An arginine stands on a strand of the target, an SRPBCC family protein from Actinomycetes, offering both a positive charge and a long, greasy stem. Around it lie more arginines, small polar residues and a hydrophobic patch. Structures and outcomes here all come from a prediction model, and real binding may differ.

Target: MPLPIVGTLFYSGPPLHVLHDDYAKQGRIDDRAPVVAAAEVDVDAPPATVWRLLSDVAAWPSWNTDIKSVTLDPAVAVDAAFHWKNGASSIRSRFAVVAAERELTWTGVSTGIRAVHRNTLEPLPGGGVRLRSEESMAAPLIGVIFPSGVLQRSLRKWVEQLKRTAEAA

Starting binder, an 82-residue minibinder: MIKLDGGYTLEVVSIIEEDEFYTLSGMVYDKDNKLVALGNLTLYNDGDEEDVVVMLSLKNAKDIKKYFIEAAIEILEKEKKQ

A model of the two together, with the target as the first chain:
């Protein structure tokens, strides 16, 4: 029986402030993290519509069935903190990039897992927008606790729910 | 290795100190040195606590989780005193 690889179990990733300043604010996730995923979808809606749904974080529970609550005081701004509940997870997050109609990116922590979640919008010819969401998650033991396949499905659901809502508006 | 109630032992894999929280990651073994659980416990400076524990054995799962959480909190509280 092979033993677990100790180095993989000890990978904790950069400290939260390093993730925030040197990754999230620089347009990057932690590609070395044990849990990494990305999803994208083309949305037949104006970039402003998609941006409003994405950036109005207090309203996320109204269109995302997993998100229970968001506490933000009072505005989405670079370095502003928000606390939110996604399913059973309570997450403490801080915005890293707030670029209207182009990017919303934050860092966060829950149960010792530190994450970068980067959402980008690219205008498409013909008036739509390409929404891409990518996320890295790092903590000791994370690969056993939260495999990349689970994150992949979560990101797919995230972009698809946003697409569905934007197209129905 | 740290002795827990019920004949279990805890191996602390890491303790991570951040600006606003501590996280202990550990593995729990039974009396025959079989791995039965692993998990993380995070203690925030404001007193909030969060855990995730993956049970590898269904036997005594509630007790094993309790022993892990209690020991992890005690260890982290001692770490904070330093």
């Amino acid at each position: 029986m092979p033993l677990p690889i100790v180095g993989t179990l000890f990978y904790s990733g950069p400290p939260l402030h390093v993730l925030h300043d040197d990754y999230a604010k620089q347009g990057r996730i932690d590609d070395r993290a044990p849990v990494v995923a990305a999803a994208e979808v083309d949305v037949d809606a104006p970039p402003a519509t998609v941006w409003r749904l994405l950036s109005d974080v207090a309203a996320w529970p109204s269109w995302n069935t997993d998100i229970k609550s968001v506490t933000l005081d009072p505005a989405v701004a670079v370095d502003a903190a928000f606390h939110w509940k996604n399913g059973a997870s309570s997450i403490r997050s801080r915005f890293a990039v707030v670029a209207a109609e182009r990017e919303l990116t934050w860092t966060g922590v829950s149960t010792g897992i530190r994450a970068v979640h980067r959402n980008t919008l690219e205008p498409l010819p013909g008036g739509g927008v390409r929404l891409r969401s990518e996320e890295s998650m790092a903590a000791p033991l994370i690969g056993v606790i939260f495999p990349s396949g689970v994150l992949q499905r979560s990101l797919r659901k995230w972009v698809e729910q946003l697409k569905r809502t934007a197209e129905a508006a | 290795m740290i002795k827990l109630d019920g004949g279990y032992t805890l191996e602390v894999v890491s303790i991570i100190e951040e600006d606003e929280f501590y996280t202990l990651s550990g593995m729990v073994y039974d009396k025959d040195n079989k791995l039965v659980a692993l998990g993380n416990l995070t203690l925030y400076n404001d007193g909030d606590e969060e855990d995730v524990v993956v049970m590898l054995s269904l036997k005594n799962a509630k007790d094993i989780k309790k022993y892990f959480i209690e020991a992890a909190i005690e260890i982290l509280e001692k770490e904070k005193k330093q």

The binder meets the site with a sheet. Its E18 pairs with that arginine, target R114, and its D46 and D48 pair with target R92, while its L38, V52 and V54 cover the patch at target L141, V144 and I145. Each mutant is built on the running best and compared with it.

## Mutant 1

Carrying Y44F/E50D/D51N, the binder is predicted to bind better than the starting design. On strand 4, F44 keeps the tyrosine's contact with target R92 and adds V109, a nonpolar partner that plausibly suits a ring without a hydroxyl. On strand 5, D50 still hydrogen-bonds to the backbone of target T111, which N51 only grazes. No edit can be credited alone, and all three are carried forward.

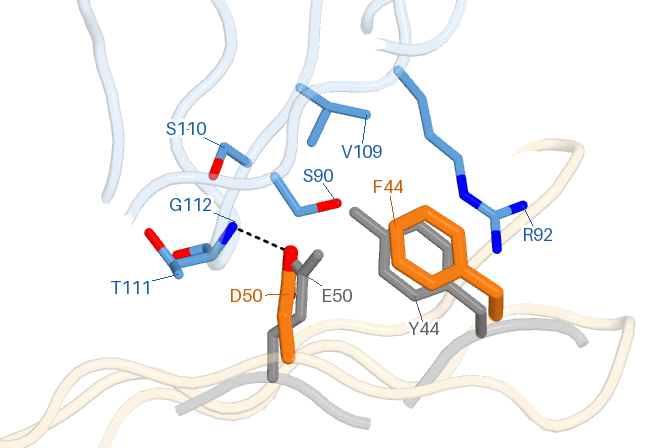
E50D and Y44F near target R92, V109 and T111, with old side chains gray, new ones orange and target residues blue. Only one of the repeated predictions is pictured each time, with dashes for its possible hydrogen bonds; the text goes by what most predictions agree on, which may be fewer bonds.

## Mutant 2

D19K/F21A/V53M appears highly detrimental to predicted binding, and no reliable complex emerges. Binder F21, on strand 3, had rested against target V109 and R114, whereas D19 and V53 had little or no contact. Loss of the ring is the likeliest cause.

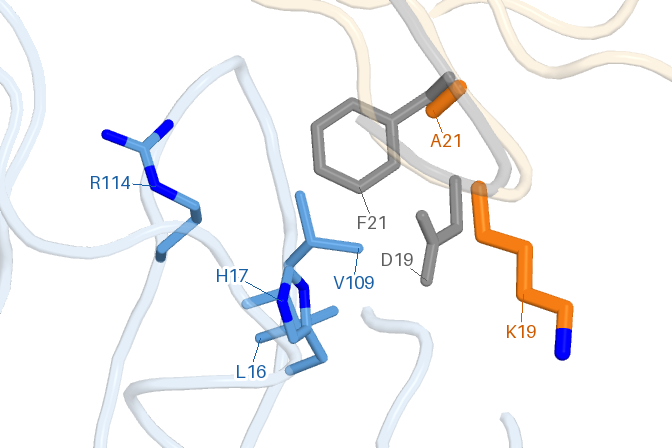
F21A and D19K beside target H17, V109 and R114.

## Mutant 3

Should L24F/N40G/D50S be made, recognition of the target is predicted to deteriorate. Glycine at binder position 40 gives up the asparagine's hydrogen bond to the target T111 backbone, and may also loosen strand 4. S50 preserves the aspartate's contacts, and F24 makes no lasting ones, which casts suspicion on the glycine.

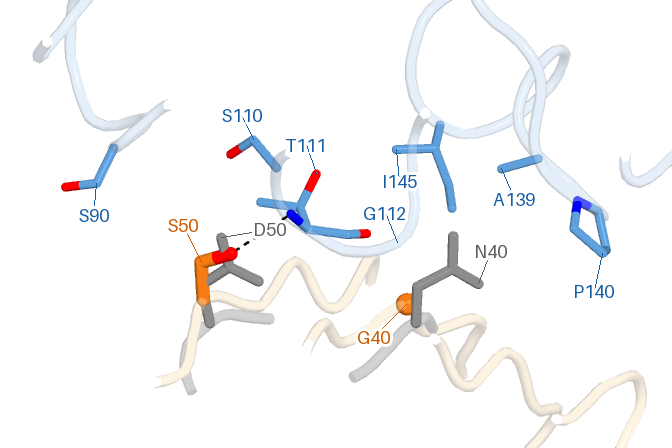
D50S and N40G near target S110, T111 and P140.

## Mutant 4

D48E/D50S/N51P is expected to weaken binding. Binder E48 keeps the salt bridge to target R92 and adds hydrogen bonds to H83 and S90, while S50 adds one to S110. P51 merely brushes the target, and binder N40 loses its bond to T111. With so much gained, the contacts do not explain the decline.

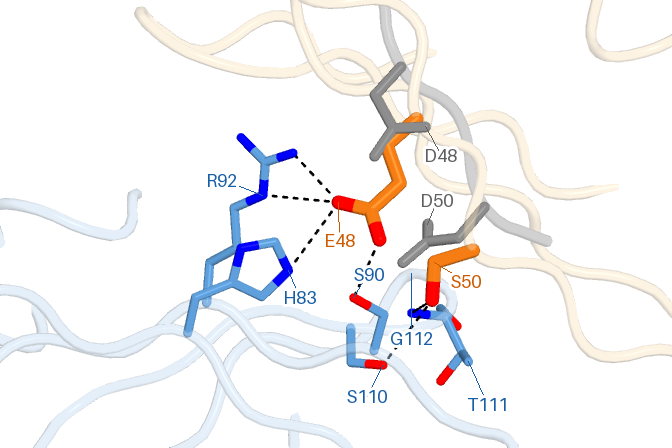
D50S and D48E among target H83, S90, R92 and S110.

## Mutant 5

With I16Q/F44Q/D50L, the modelled binder binds worse than the running best. Its Q16 trades packing on target P140 for a hydrogen bond to S12, and Q44 largely lets go of R92 and V109. L50, whose side chain cannot hydrogen-bond, leaves target T111 for I113. The pose shifts, perhaps because several anchors go at once.

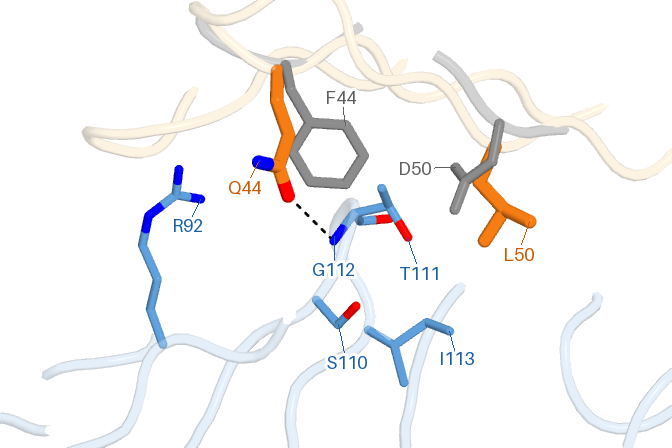
D50L and F44Q near target R92, T111 and I113, with the old binder overlaid on the new pose.

## Mutant 6

S14D/F44L/D50E appears about inconsequential for predicted binding. Binder L44 loses the ring's contacts, E50 loses its hold on target T111, and D14 stays peripheral. The pose shifts, bringing binder E18 against target L16 and R114, and E20 against V109, which may compensate. The running best stands.

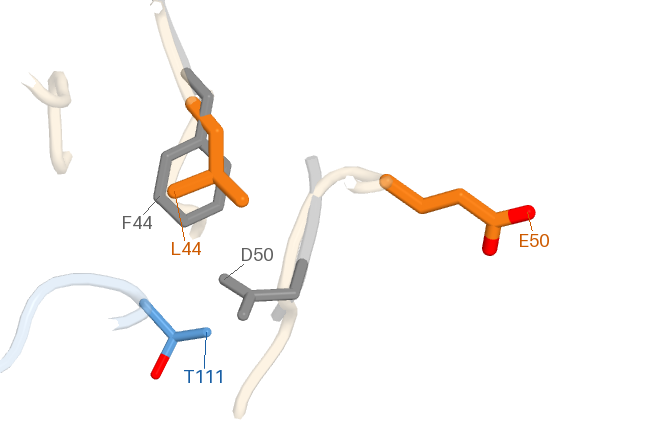
D50E and F44L near target T111, with the old binder overlaid on the new pose.

## Mutant 7

Should E18D/D46E/N51I be made, the model expects recognition to deteriorate sharply, and it cannot place the binder with confidence. Binder E18, on strand 2, had engaged target P15, the L16 backbone and R114, while D46, in a loop, paired with R92. Both charges survive, so altered reach may matter, though the isoleucine at marginal position 51 cannot be excluded.

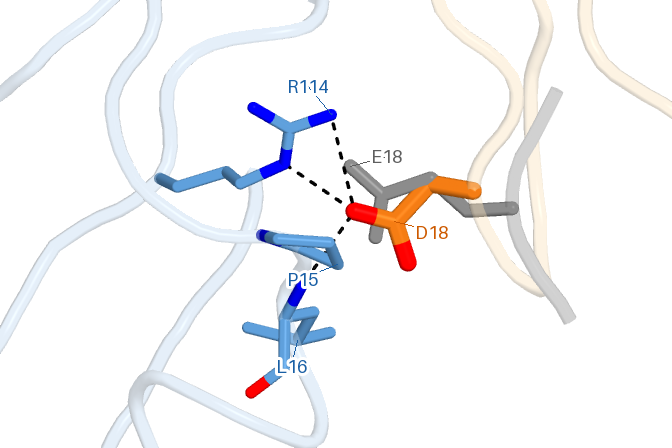
E18D beside target P15, L16 and R114.

## Mutant 8

D46A/N51T/V52W is expected to weaken binding greatly, leaving the pose uncertain. Alanine removes a salt bridge to target R92, and tryptophan may be too bulky where binder V52 fitted against target T111 and I145. Either could outweigh the edit at position 51, which had scant contact.

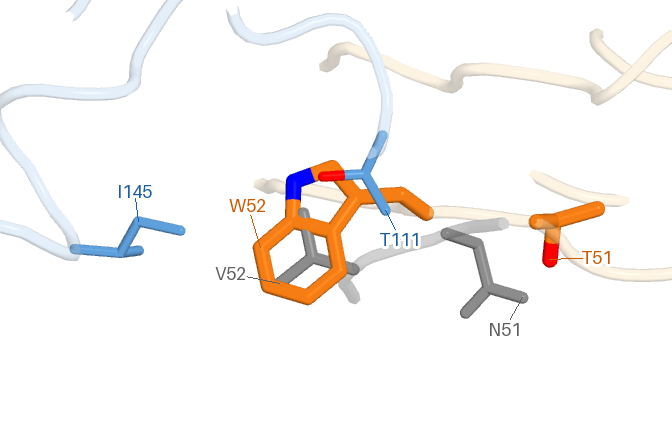
V52W and N51T near target T111 and I145.

## Mutant 9

Carrying D48E/D50S/V54K, the binder is predicted to bind better than the running best. Its E48 holds target R92 and now bonds to S90, while S50 bonds to S110 and the backbones of S90 and T111. Like the valine before it, K54 lies on target I145, but it also packs on V144 and bonds to its backbone.

Mutant 4 shares the first two edits, so the difference lies in having K54, keeping N51, or both. Lysine plausibly suits the rim of a hydrophobic patch, with a nonpolar stem and a polar tip. All three edits are kept.

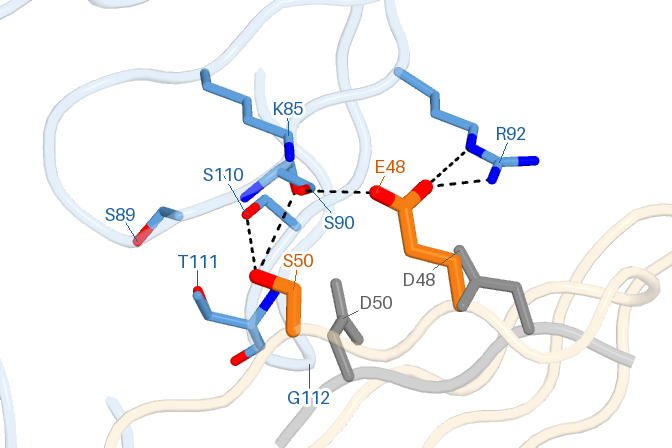
D50S and D48E among target S90, R92, S110 and T111.

## Mutant 10

I16V/E18D/E48K appears strongly detrimental in the prediction. Binder D18 retains the bonds to target L16 and R114, losing only P15, and position 16 stays marginal. K48 forfeits the bonds to target S90 and R92, and binder S50 loses its bond to S90. Placing a positive charge near R92 seems the main fault.

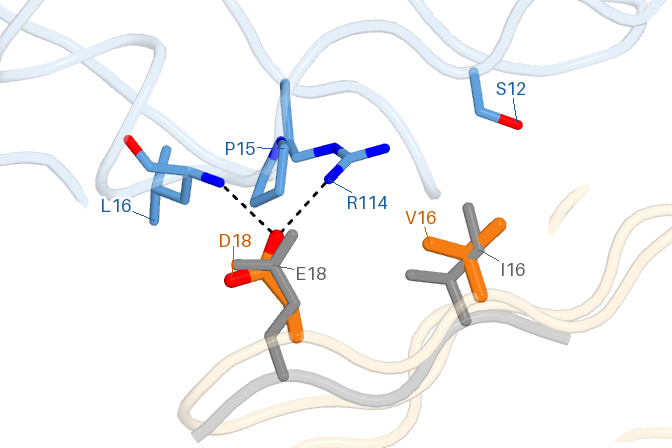
E18D and I16V near target S12, P15, L16 and R114.

## Mutant 11

Should V13A/E18R/N51G be made, predicted recognition will deteriorate steeply, with no dependable pose. Arginine at binder position 18 would repel target R114, which the glutamate attracted. Alanine also trims the side chain that lay on target F10, and glycine may slacken strand 5.

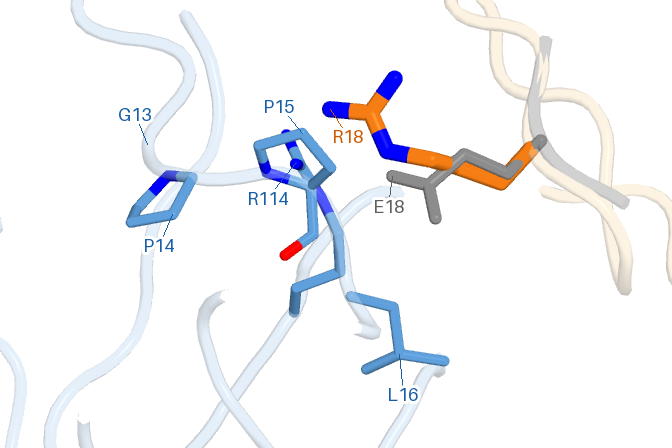
E18R near target P15, L16 and R114, with the mutant overlaid on the earlier pose.

## Mutant 12

E18R/G39D/N40D is expected to weaken binding severely, and again the model settles on no complex. Besides repeating the charge reversal, the mutant brings acids toward the hydrophobic patch, where binder G39 skimmed target L141 and I145 and N40 bonded to the P140 backbone. Aspartate cannot donate a hydrogen bond as asparagine can.

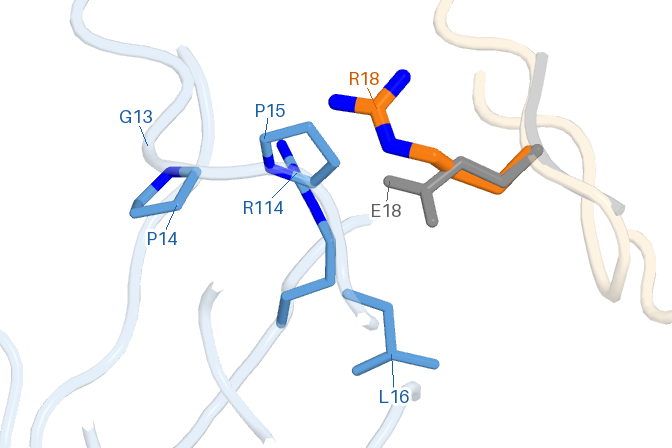
E18R beside target L16 and R114, with the mutant superposed on the earlier pose.

## Mutant 13

Bearing E18L/E20D/K54E, the binder is computed to bind far worse than the running best, and its placement is unresolved. Leucine cannot pair with target R114, and the shorter acid at binder position 20 may fall short of target R94. Glutamate lacks the amine that probably bonded to the target V144 backbone. Any of these could contribute.

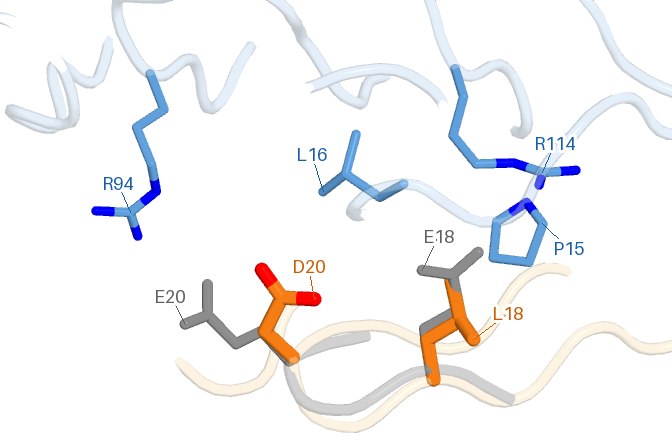
E18L and E20D near target R94 and R114, with the mutant overlaid on the earlier pose.

## Mutant 14

T23L/N51P/V52I appears beneficial to predicted binding. On strand 3, L23 keeps the contact with target G112 and extends to R114. I52, one carbon larger than valine, retains target T111 and I145 and reaches F146. Both plausibly fill spare room.

P51 hardly meets the target, but neighbouring S50 gains a backbone-to-backbone hydrogen bond with T111. Since proline is accepted here, it is not always harmful at this position, despite mutant 4. The three edits join the running best.

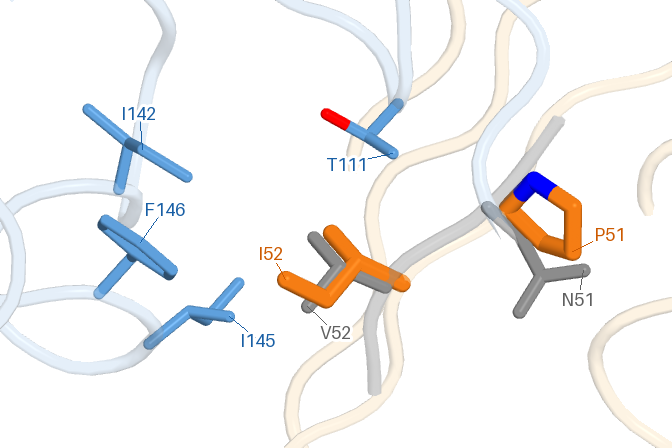
V52I and N51P near target T111, I145 and F146.

## Mutant 15

Should F21L/L38F/E48K be made, modelled recognition will deteriorate badly, and no trustworthy pose remains. Leucine may cover target L16, V109 and R114 less well than the ring of binder F21. Phenylalanine may crowd the patch that L38 fitted, and K48 again sets like charges together at target R92.

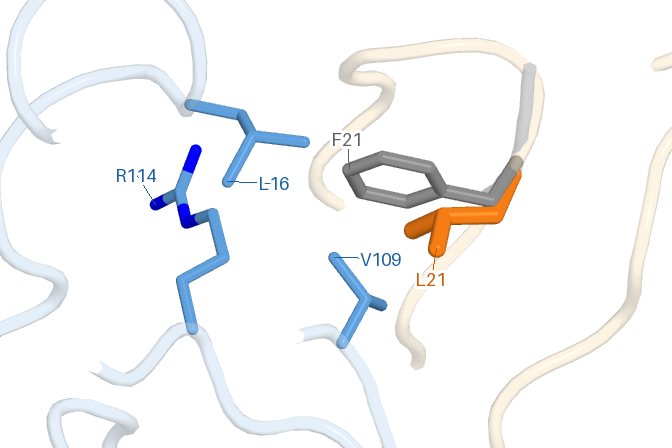
F21L near target L16, V109 and R114, with the mutant overlaid on the earlier pose.

## Mutant 16

K54R/A61P/I73V is expected to leave binding roughly as is. Binder R54 keeps the packing on target I145 and restores the V144 backbone bond, which the lysine no longer makes in the running best. The other two edits lie in the binder's helix, without steady target contact. None is carried forward.

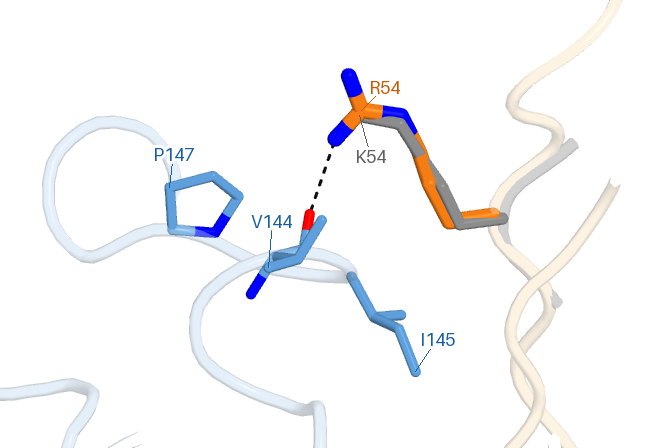
K54R beside target V144 and I145.

## Mutant 17

Carrying S14L/L38F/E48Y, the binder is predicted to bind far worse than the running best, and the complex is ill defined. Binder S14 was only at the fringe, but tyrosine removes the charge paired with target R92. F38 may again be too large against target L141, V144 and I145, although both its appearances coincide with loss of E48.

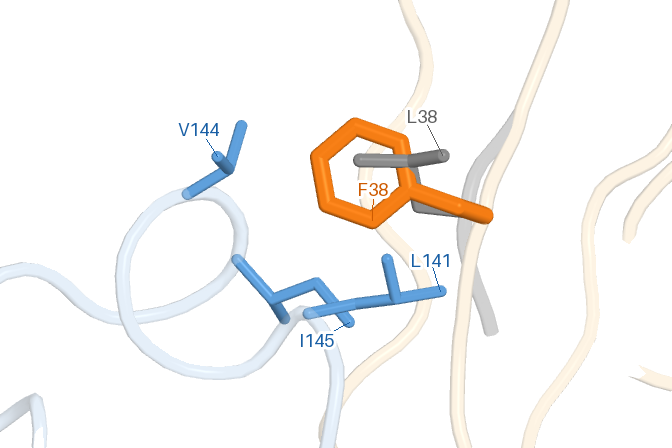
L38F near target L141, V144 and I145, with the mutant overlaid on the earlier pose.

## What the target asks of a binder

The best design is mutant 14, which has a confidently modelled interface and is predicted to bind far better than the start.

Its sequence: MIKLDGGYTLEVVSIIEEDEFYLLSGMVYDKDNKLVALGNLTLFNDGEESPIVKMLSLKNAKDIKKYFIEAAIEILEKEKKQ

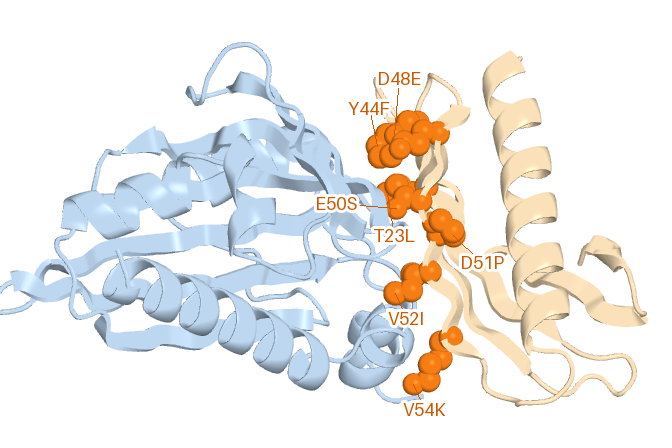
The final complex, with the target pale blue, the binder pale orange and side chains that differ from the start as orange spheres.

The predictions favor acids facing the target's arginines: binder E18 at R114, E20 at R94, and D46 and E48 at R92. They favor nonpolar side chains alongside, with binder F21 and F44 on target V109, L23 on G112 and R114, and V13 on F10. Small polar residues suit the exposed backbone, with binder N40 at P140, T42 at G112 and S50 at S90 and T111. The hydrophobic patch takes medium aliphatic side chains, binder L38 and I52, with lysine or arginine at position 54 on its rim.

The predictions disfavor mutants that replace binder E18 or D46, even with another acid, remove the acid at 48, shrink F21, or put aromatic bulk at 38 or 52. Every edit came with others, so these preferences remain inferences from combinations.